How can an antibody grip a surface where acidic side chains sit among exposed tryptophan, tyrosine and proline rings? This site on D-ribose pyranase from Bacillota poses that problem: covering the rings can bury nonpolar surface, but stripping water from nearby carboxylates is costly unless they find new partners.

Target sequence: MKKQGMVNHFVSEILAGMGHTDRLVVTDMGFPIPQEAKKVDLTVRRNLPTFFDVLEAILEEFQVEKVILAAEMPDVSPEAHARIKELLPDVEYEYVPHWDLVDIARTSKGVIRTGDLTPYCNIVLVSGVKGIFYE

Starting antibody Fv: VH: QVQLKQSGPGLVQPSQSLSITCTVSGFSPTVYEDHWVRQSPGKGLEWLGVILSSGKTRYNTPFTSRLSINKDNSKSQVFFKMNSLQSNDTAIYYCARKVFTPTTMKGYWGQGTLVTVSA VL: DILLTQSPVILSVSPGERVSFSCRASQSVMVALHWYQQRTNGSPRLLIKYATLSVSGIPSRFSGSGSGTDFTLSINSVESEDIADYYCQQDIQPPVTFGAGTKLELK

Computed backbone of the complex, before any changes:
Amino acid sequence: MKKQGMVNHFVSEILAGMGHTDRLVVTDMGFPIPQEAKKVDLTVRRNLPTFFDVLEAILEEFQVEKVILAAEMPDVSPEAHARIKELLPDVEYEYVPHWDLVDIARTSKGVIRTGDLTPYCNIVLVSGVKGIFYE
Amino acid sequence: QVQLKQSGPGLVQPSQSLSITCTVSGFSPTVYEDHWVRQSPGKGLEWLGVILSSGKTRYNTPFTSRLSINKDNSKSQVFFKMNSLQSNDTAIYYCARKVFTPTTMKGYWGQGTLVTVSA
Amino acid sequence: DILLTQSPVILSVSPGERVSFSCRASQSVMVALHWYQQRTNGSPRLLIKYATLSVSGIPSRFSGSGSGTDFTLSINSVESEDIADYYCQQDIQPPVTFGAGTKLELK
């Protein structure tokens, strides 16, 4: 058993299988996860785990080159948006309408649902690589 | 300030097609949604579909077989086409743009196009 | 489809009165509920976004409250220019749906 970071076996399996540019989605409790998506539902109760509980555990073991956020988030949930920026200051940011995030989730490697009630608090993590070979 | 201007015919014969062009002027952020909504006494406000800044479209289920929404970014135009109109399609048709900036969301509506389909 | 039920159908008030408009959703829309004003012969105009957030250019007498399934639009002191139809709209998921509206009129 791992002693730190992401200890959930289903999430760890997804992370281990991800290659460069693969996508992982971490969602609030209300996100409409597509039926065809590989879902890991971590919800225990409202706000447990929080979005950031899960995100921070993933980021301990997962290299991110780019994130995709709902264009609604800065307006509706500005504190969550600011906290994401603090955790991931050096990555590329793309903003798309919320409904596009749902489409992205359909073809992602996994969708991790949290118990967080914060609106539009969803992130697509785009897998990076250690260093850029030959560049 | 974003403004939406609609053009298109007002009177349509049964089973013919409806085309409306929505021309967007003013500064508009690059992340947006262009929605189409109609309003009739019988059904009130009814969402028809959307085209996103990415070019992806979604149509309300009753309209999927006869509705297409397209755009031309170089002309700042959005095109609405609906085929096989019947008398119950008589309504005012609106285009509406939802724009997103880093700190706000704003919505803008066209003036509306009254479409009458003869019985 | 998510049904939005607005009540009452008609509000008759005197200028200066406080009024409230109700919108109930058939299932939770979280905060993805927006309020529109439509004057006679006009296009819909966004008043309140995401249940409670103000919109630039809208008078401060308009406010919104609620989340989940029960939502309220309030005008704290009605003016004659506020005579219009008022609609709620959800976009938590497609299809986008609207309430049937509440008409505000002066006594």
């Amino acid at each position: 058993m791992k002693k730190q970071g992401m200890v959930n076996h289903f999430v760890s399996e997804i992370l281990a299988g991800m290659g460069h540019t693969d996508r992982l989605v971490v969602t609030d409790m209300g996100f409409p996860i597509p039926q065809e998506a590989k879902k890991v539902d971590l919800t225990v109760r409202r706000n447990l785990p929080t979005f950031f509980d899960v995100l921070e555990a993933i980021l301990e073991e997962f290299q991110v080159e780019k994130v995709i956020l709902a264009a609604e988030m800065p307006d509706v949930s500005p504190e969550a948006h600011a906290r994401i920026k603090e955790l991931l200051p050096d990555v590329e940011y793309e903003y798309v309408p919320h409904w596009d995030l749902v489409d992205i989730a359909r073809t992602s490697k996994g969708v991790i649902r949290t118990g967080d009630l914060t609106p539009y608090c969803n992130i697509v993590l785009v897998s990076g690589v250690k260093g850029i070979f030959y560049e | 300030q974003v403004q939406l201007k609609q053009s298109g015919p007002g009177l349509v014969q049964p089973s013919q097609s409806l085309s409306i062009t929505c021309t967007v002027s003013g500064f508009s952020p690059t992340v947006y949604e262009d929605h189409w909504v109609r309003q009739s006494p019988g059904k009130g406000l009814e969402w028809l579909g959307v085209i996103l800044s990415s070019g992806k479209t979604r149509y309300n289920t009753p309209f999927t077989s006869r509705l297409s929404i397209n755009k031309d970014n170089s002309k700042s135009q959005v095109f609405f086409k609906m085929n096989s109109l019947q008398s119950n399609d008589t309504a005012i048709y609106y285009c509406a743009r939802k724009v997103f900036t880093p700190t706000t969301m704003k919505g803008y509506w066209g003036q509306g196009t009254l479409v009458t389909v003869s019985a | 489809d998510i049904l939005l039920t607005q009540s009452p159908v008609i509000l008759s008030v005197s200028p200066g009165e406080r009024v409230s408009f109700s919108c109930r959703a058939s299932q939770s829309v979280m905060v993805a509920l927006h309020w529109y004003q439509q004057r006679t012969n006009g296009s819909p105009r966004l008043l309140i976004k995401y249940a409670t957030l103000s919109v630039s250019g809208i008078p401060s007498r308009f406010s919104g409250s609620g989340s989940g399934t029960d939502f309220t639009l309030s005008i704290n002191s009605v003016e004659s220019e506020d005579i219009a139809d008022y609609y709620c709209q959800q976009d938590i998921q497609p299809p986008v749906t609207f309430g049937a509206g509440t008409k505000l009129e002066l006594k």

Residues are numbered sequentially along each chain, not by an antibody scheme. All structures and outcomes here are computed predictions, not measurements. Each variant is made from, and compared with, the best design so far, called the reference.

## Heavy-chain 102 and light-chain 53

What do heavy-chain Pro102 to Gly and light-chain Leu53 to Tyr do? Predicted binding is about the same, so neither is kept. Both sit at the rim before and after, the first grazing target Pro74 and the second target Asp75 and Val76. New contacts elsewhere with target Trp99 and Asp100 bring no net benefit.

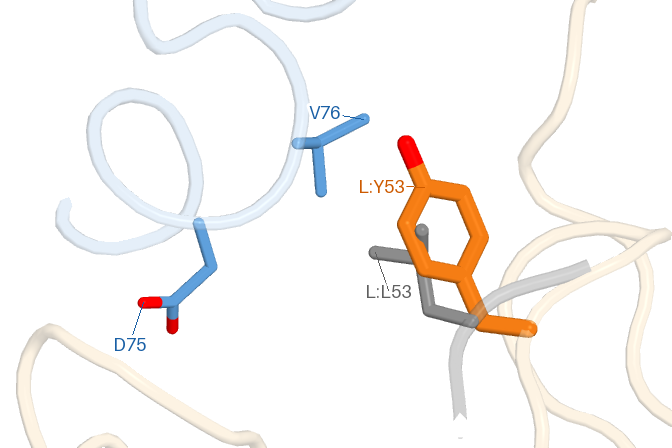
Light-chain Leu53 to Tyr beside target Asp75 and Val76, with the old side chain gray, the new one orange and the target blue. In every panel, a dashed line is a polar contact in that particular model; only those that persist from model to model count as bonds in the text.

## Heavy-chain 100 and 103

What about heavy-chain Phe100 to Leu and Thr103 to Lys, in CDR-H3? The prediction is level, and the reference stays. Leucine trades target Ala71 for Pro97. The lysine's backbone hydrogen-bonds to target Asp75, but light-chain Lys49 loses its salt bridge there, so the changes may cancel.

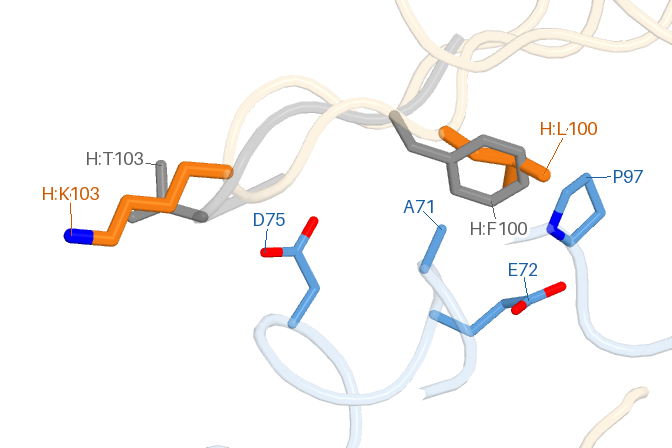
Heavy-chain Phe100 to Leu and Thr103 to Lys, with target Ala71, Glu72, Asp75 and Pro97.

## Heavy-chain 58 and light-chain 94

How do heavy-chain Arg58 to Ile and light-chain Pro94 to Glu fare? The variant is predicted to bind worse. Both positions still touch target Trp99, but isoleucine lacks arginine's hydrogen bond to that residue's backbone and its salt bridge to target Asp103. Heavy-chain Lys56 also loses target Asp100. These losses are a plausible cause, though the added acid may contribute.

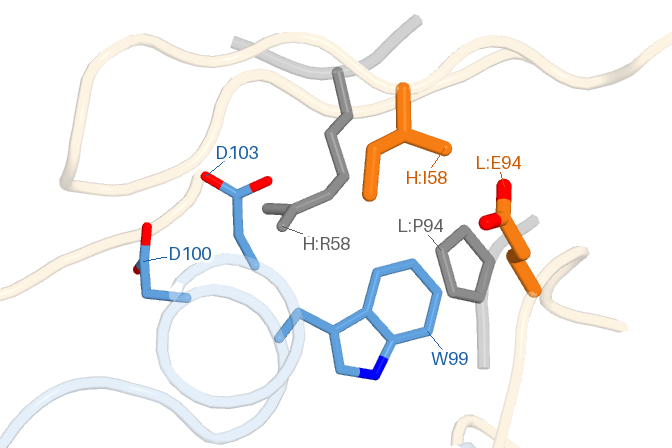
Heavy-chain Arg58 to Ile and light-chain Pro94 to Glu, with target Trp99, Asp100 and Asp103.

## Light-chain 32 and 50

What follows from light-chain Ala32 to Gly and Tyr50 to Arg? The variant scores far below the reference. The tyrosine rests against target Val76 and Tyr120, and the alanine grazes the latter. Losing that packing may matter, but the variant cannot be placed reliably on the target, leaving its contacts unknown.

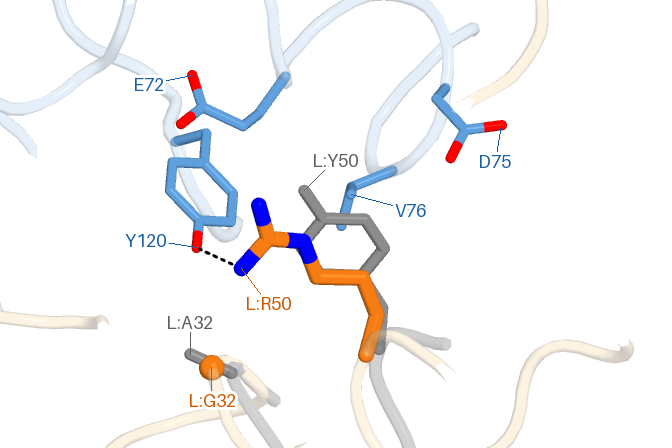
Light-chain Ala32 to Gly and Tyr50 to Arg, with target Glu72, Asp75, Val76 and Tyr120.

## Heavy-chain 103 and light-chain 50

And heavy-chain Thr103 to Val with light-chain Tyr50 to Phe? Expected affinity hardly moves, and neither is retained. Valine, like threonine, only brushes target Asp75. Phenylalanine keeps target Val76 and Tyr120 and adds Glu72, suggesting that the tyrosine hydroxyl is dispensable.

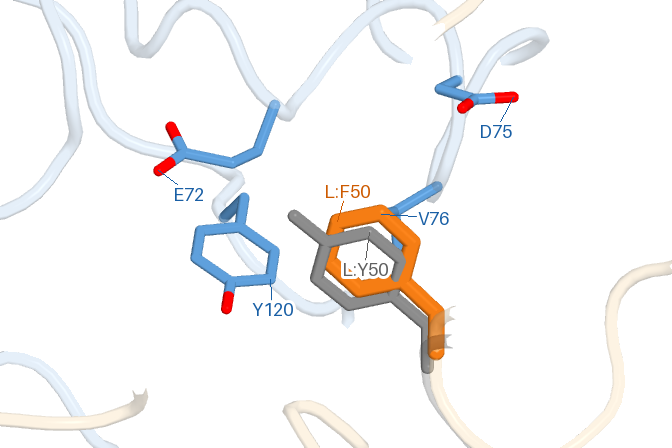
Light-chain Tyr50 to Phe among target Glu72, Asp75, Val76 and Tyr120.

## Heavy-chain 52 and 100

What happens with heavy-chain Leu52 to Gln and Phe100 to Tyr? The pair is expected to enhance affinity and becomes the reference. Tyrosine keeps target Ala71 and Glu72 while reaching Pro97, and glutamine puts a polar group near target Asp100. Heavy-chain Glu33 also no longer lies close to the like charge of target Glu72. Either substitution could be responsible.

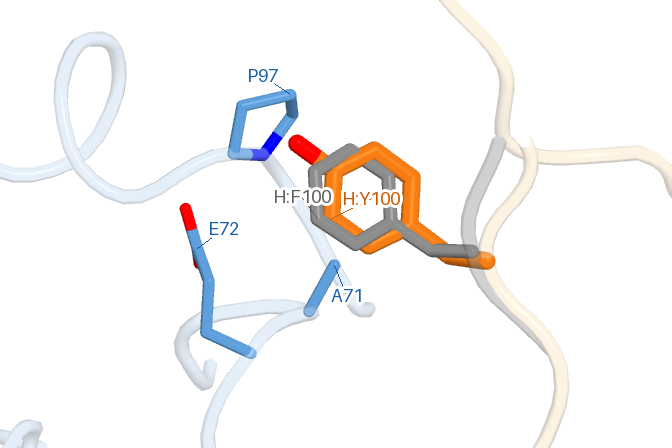
Heavy-chain Phe100 to Tyr, with target Ala71, Glu72 and Pro97.

## Light-chain 31 and 91

How does the interface take light-chain Val31 to Tyr and Asp91 to Phe? The predicted effect is strongly negative. Tyrosine keeps target Pro119 and adds Val76, but light-chain positions 91 and 92 lose their backbone hydrogen bonds to target Trp99. Since phenylalanine has the same backbone as aspartate, the added bulk probably displaces CDR-L3.

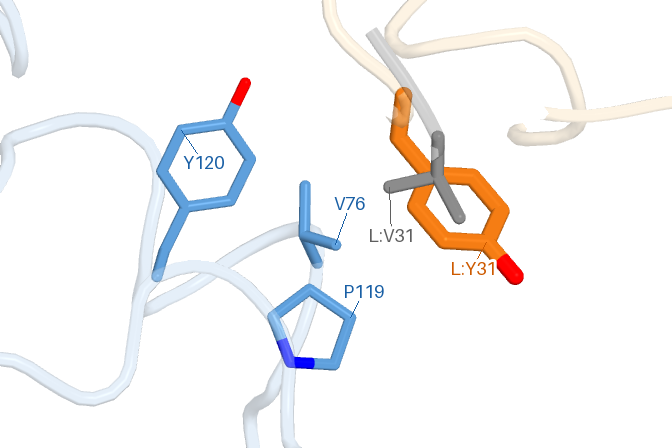
Light-chain Val31 to Tyr near target Val76, Pro119 and Tyr120.

## Light-chain 50

What does light-chain Tyr50 to Ile do alone? It comes out behind in the prediction. Isoleucine retains target Val76 and Tyr120 but misses Glu72. Given the tolerance for phenylalanine, this CDR-L2 position seems to prefer a broad aromatic ring to a branched chain.

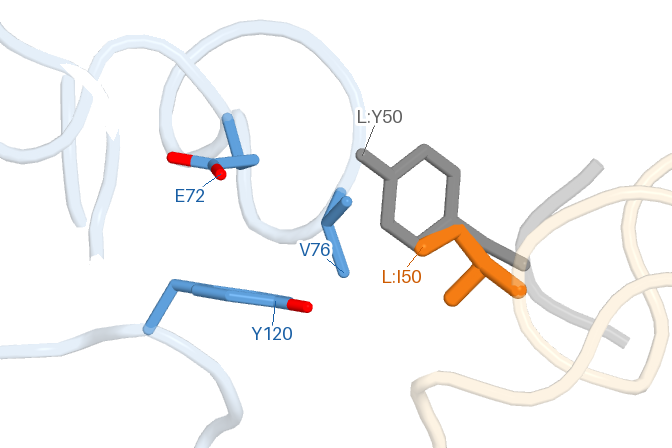
Light-chain Tyr50 to Ile, with target Glu72, Val76 and Tyr120.

## Heavy-chain 56

What comes of heavy-chain Lys56 to Asp? It is expected to reduce affinity. In the reference, this CDR-H2 lysine forms salt bridges with target Asp100 and Asp103. Aspartate gives up both and sets a negative charge beside the former, probably adding repulsion.

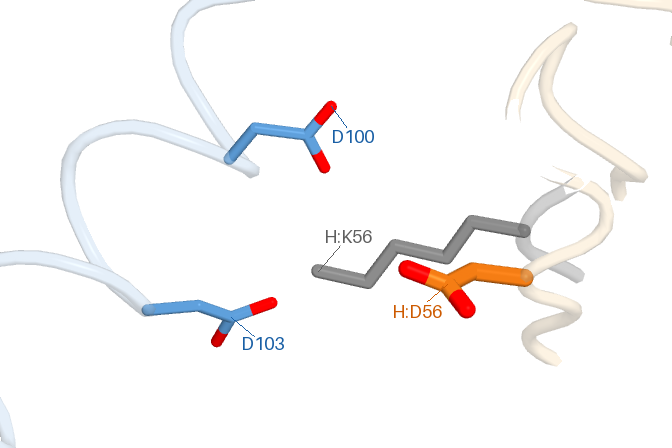
Heavy-chain Lys56 to Asp beside target Asp100 and Asp103.

## Light-chain 91 and 96

Where do light-chain Asp91 to Trp and Val96 to Ile lead? The variant is predicted to bind far worse. The new tryptophan lies against target Trp99, but the CDR-L3 backbone hydrogen bonds vanish again, and isoleucine loses valine's contact with that ring. Crowding is a likely explanation, though neither substitution is isolated.

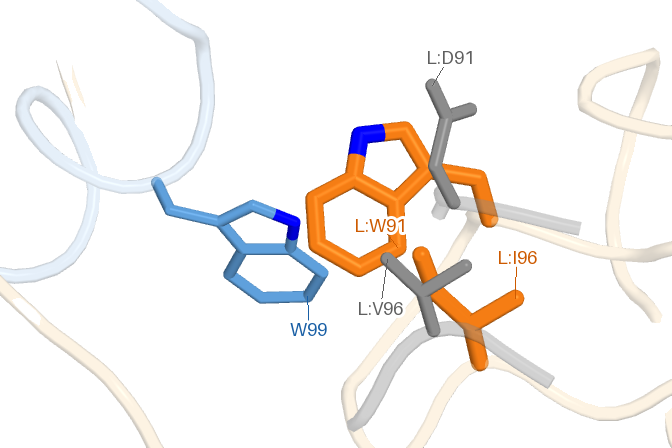
Light-chain Asp91 to Trp and Val96 to Ile around target Trp99.

## Heavy-chain 57

What is the effect of heavy-chain Thr57 to Ile? It scores above the reference and is carried forward. Neither side chain makes steady contact with the target. Elsewhere, heavy-chain Val31 gains packing against target Pro97 while light-chain Ile92 loses its backbone hydrogen bond, so the contacts offer no clear explanation.

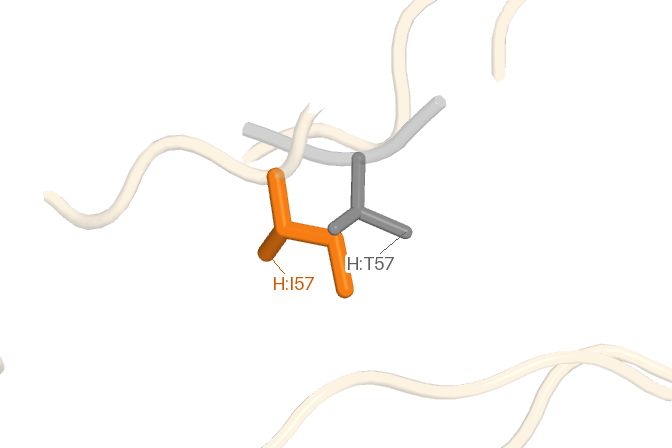
Heavy-chain Thr57 to Ile, with no target residue close enough to draw.

## Position 53 in both chains

How about heavy-chain Ser53 to Thr with light-chain Leu53 to Pro? The predicted effect is neutral, and the reference stands. Threonine meets target Pro97 as serine does, while proline gives up leucine's contact with target Val76, which may therefore matter little.

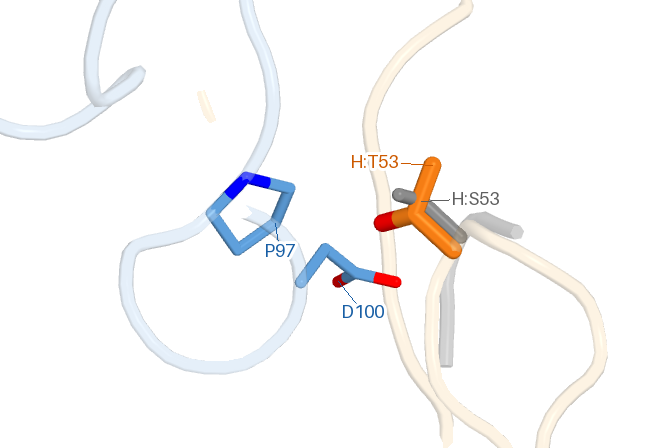
Heavy-chain Ser53 to Thr near target Pro97 and Asp100.

## Heavy-chain 50 and 101

What do heavy-chain Val50 to Ile and Thr101 to Ser bring? The variant comes out ahead in the prediction and becomes the reference. Isoleucine, one carbon larger, settles against target Trp99, which valine scarcely reaches. Position 101 has no steady target contact either way. The closer packing is the likelier cause, but the pair is not separated.

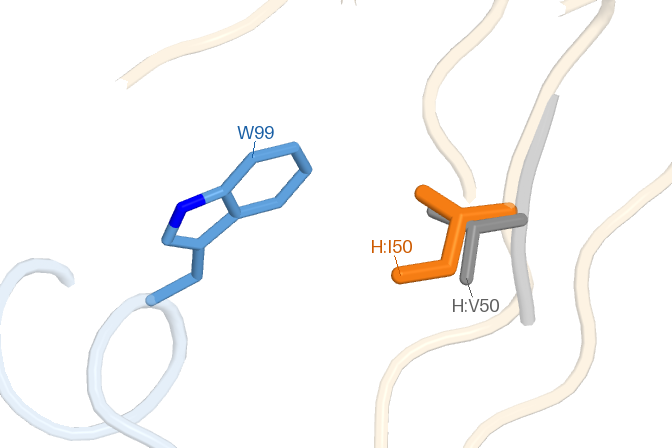
Heavy-chain Val50 to Ile beside target Trp99.

## Heavy-chain 100 and 102

What results from heavy-chain Tyr100 to Trp and Pro102 to Tyr? Predicted affinity is essentially unchanged, and neither is adopted. Tryptophan covers the same target Ala71, Glu72 and Pro97, while position 102 loses its faint touch on target Pro74. The larger rings apparently find nothing more to hold.

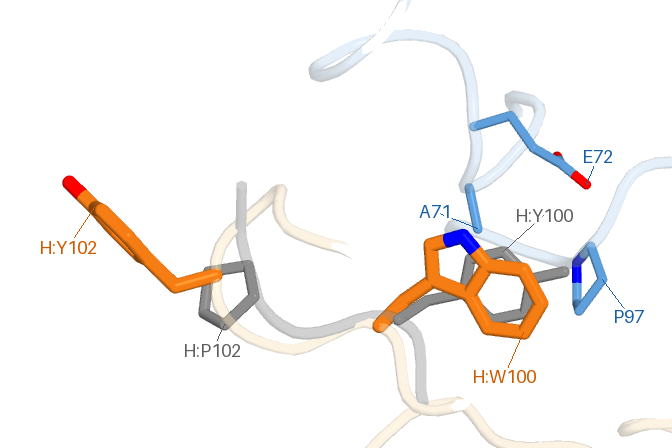
Heavy-chain Tyr100 to Trp and Pro102 to Tyr, with target Ala71, Glu72 and Pro97.

## Heavy-chain 50

How does heavy-chain Ile50 to Ala compare? It is expected to reduce affinity sharply. Alanine loses target Trp99, and heavy-chain Gln52 loses both that ring and its hydrogen bond to target Asp103. New salt bridges from heavy-chain Lys56 and Arg58 to target Asp100 do not compensate. This single substitution suggests that nonpolar bulk here supports the surrounding contacts too.

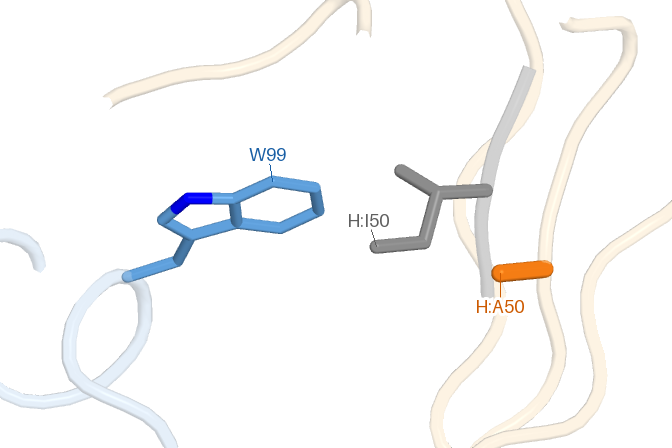
Heavy-chain Ile50 to Ala beside target Trp99.

## Heavy-chain 56 again

What does heavy-chain Lys56 to Arg change? It scores level with the reference, so lysine stays. Both form a salt bridge with target Asp103 and sit near the like charge of target Arg106; arginine adds only some packing. Taken with the aspartate variant, this suggests that charge matters more than shape here.

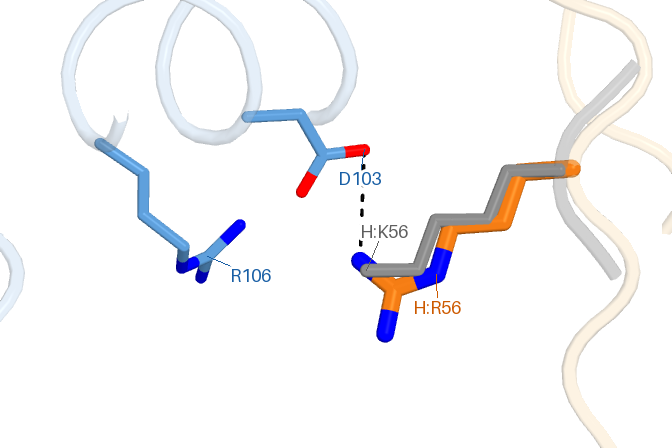
Heavy-chain Lys56 to Arg, with target Asp103 and Arg106.

## What the target wants

The best design carries heavy-chain Val50 to Ile, Leu52 to Gln, Thr57 to Ile, Phe100 to Tyr and Thr101 to Ser. It is predicted to bind far better than the start, with a confidently modelled interface.

Final sequence: VH: QVQLKQSGPGLVQPSQSLSITCTVSGFSPTVYEDHWVRQSPGKGLEWLGIIQSSGKIRYNTPFTSRLSINKDNSKSQVFFKMNSLQSNDTAIYYCARKVYSPTTMKGYWGQGTLVTVSA VL: DILLTQSPVILSVSPGERVSFSCRASQSVMVALHWYQQRTNGSPRLLIKYATLSVSGIPSRFSGSGSGTDFTLSINSVESEDIADYYCQQDIQPPVTFGAGTKLELK

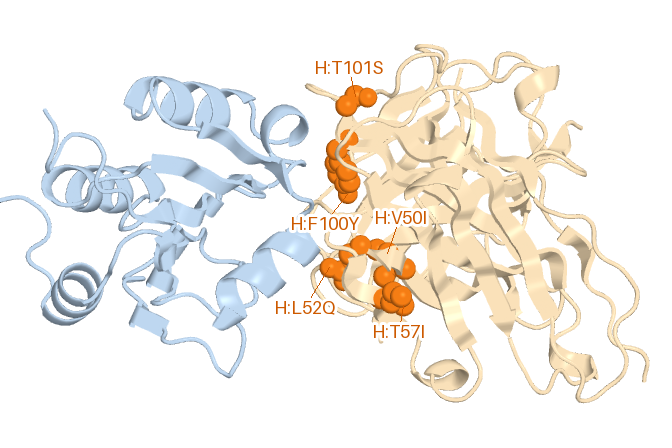
The final complex, with the target pale blue, the binder pale orange and side chains that differ from the start as orange spheres.

The predictions favor a snug nonpolar enclosure for target Trp99, formed by heavy-chain Trp47 and Ile50 and light-chain Pro94 and Val96, with a backbone hydrogen bond from light-chain Asp91. Beside it, target Asp100 and Asp103 suit polar and positive partners: heavy-chain Gln52, Ser53 and Ser54 supply hydrogen bonds, and heavy-chain Lys56 and Arg58 supply salt bridges.

They also favor an aromatic ring at light-chain 50, against target Glu72, Val76 and Tyr120. Heavy-chain Tyr100 covers target Ala71, Glu72 and Pro97, though that position appears to tolerate other large side chains. Heavy-chain Ile57 is preferred for reasons the contacts do not reveal.

The predictions argue against shrinking heavy-chain 50 to alanine, making heavy-chain 56 acidic or removing the ring at light-chain 50. Paired substitutions also caution against losing heavy-chain Arg58 or placing bulky aromatics at light-chain 91. Changes at the rim, at heavy-chain 102 and 103 and light-chain 53, show little predicted return.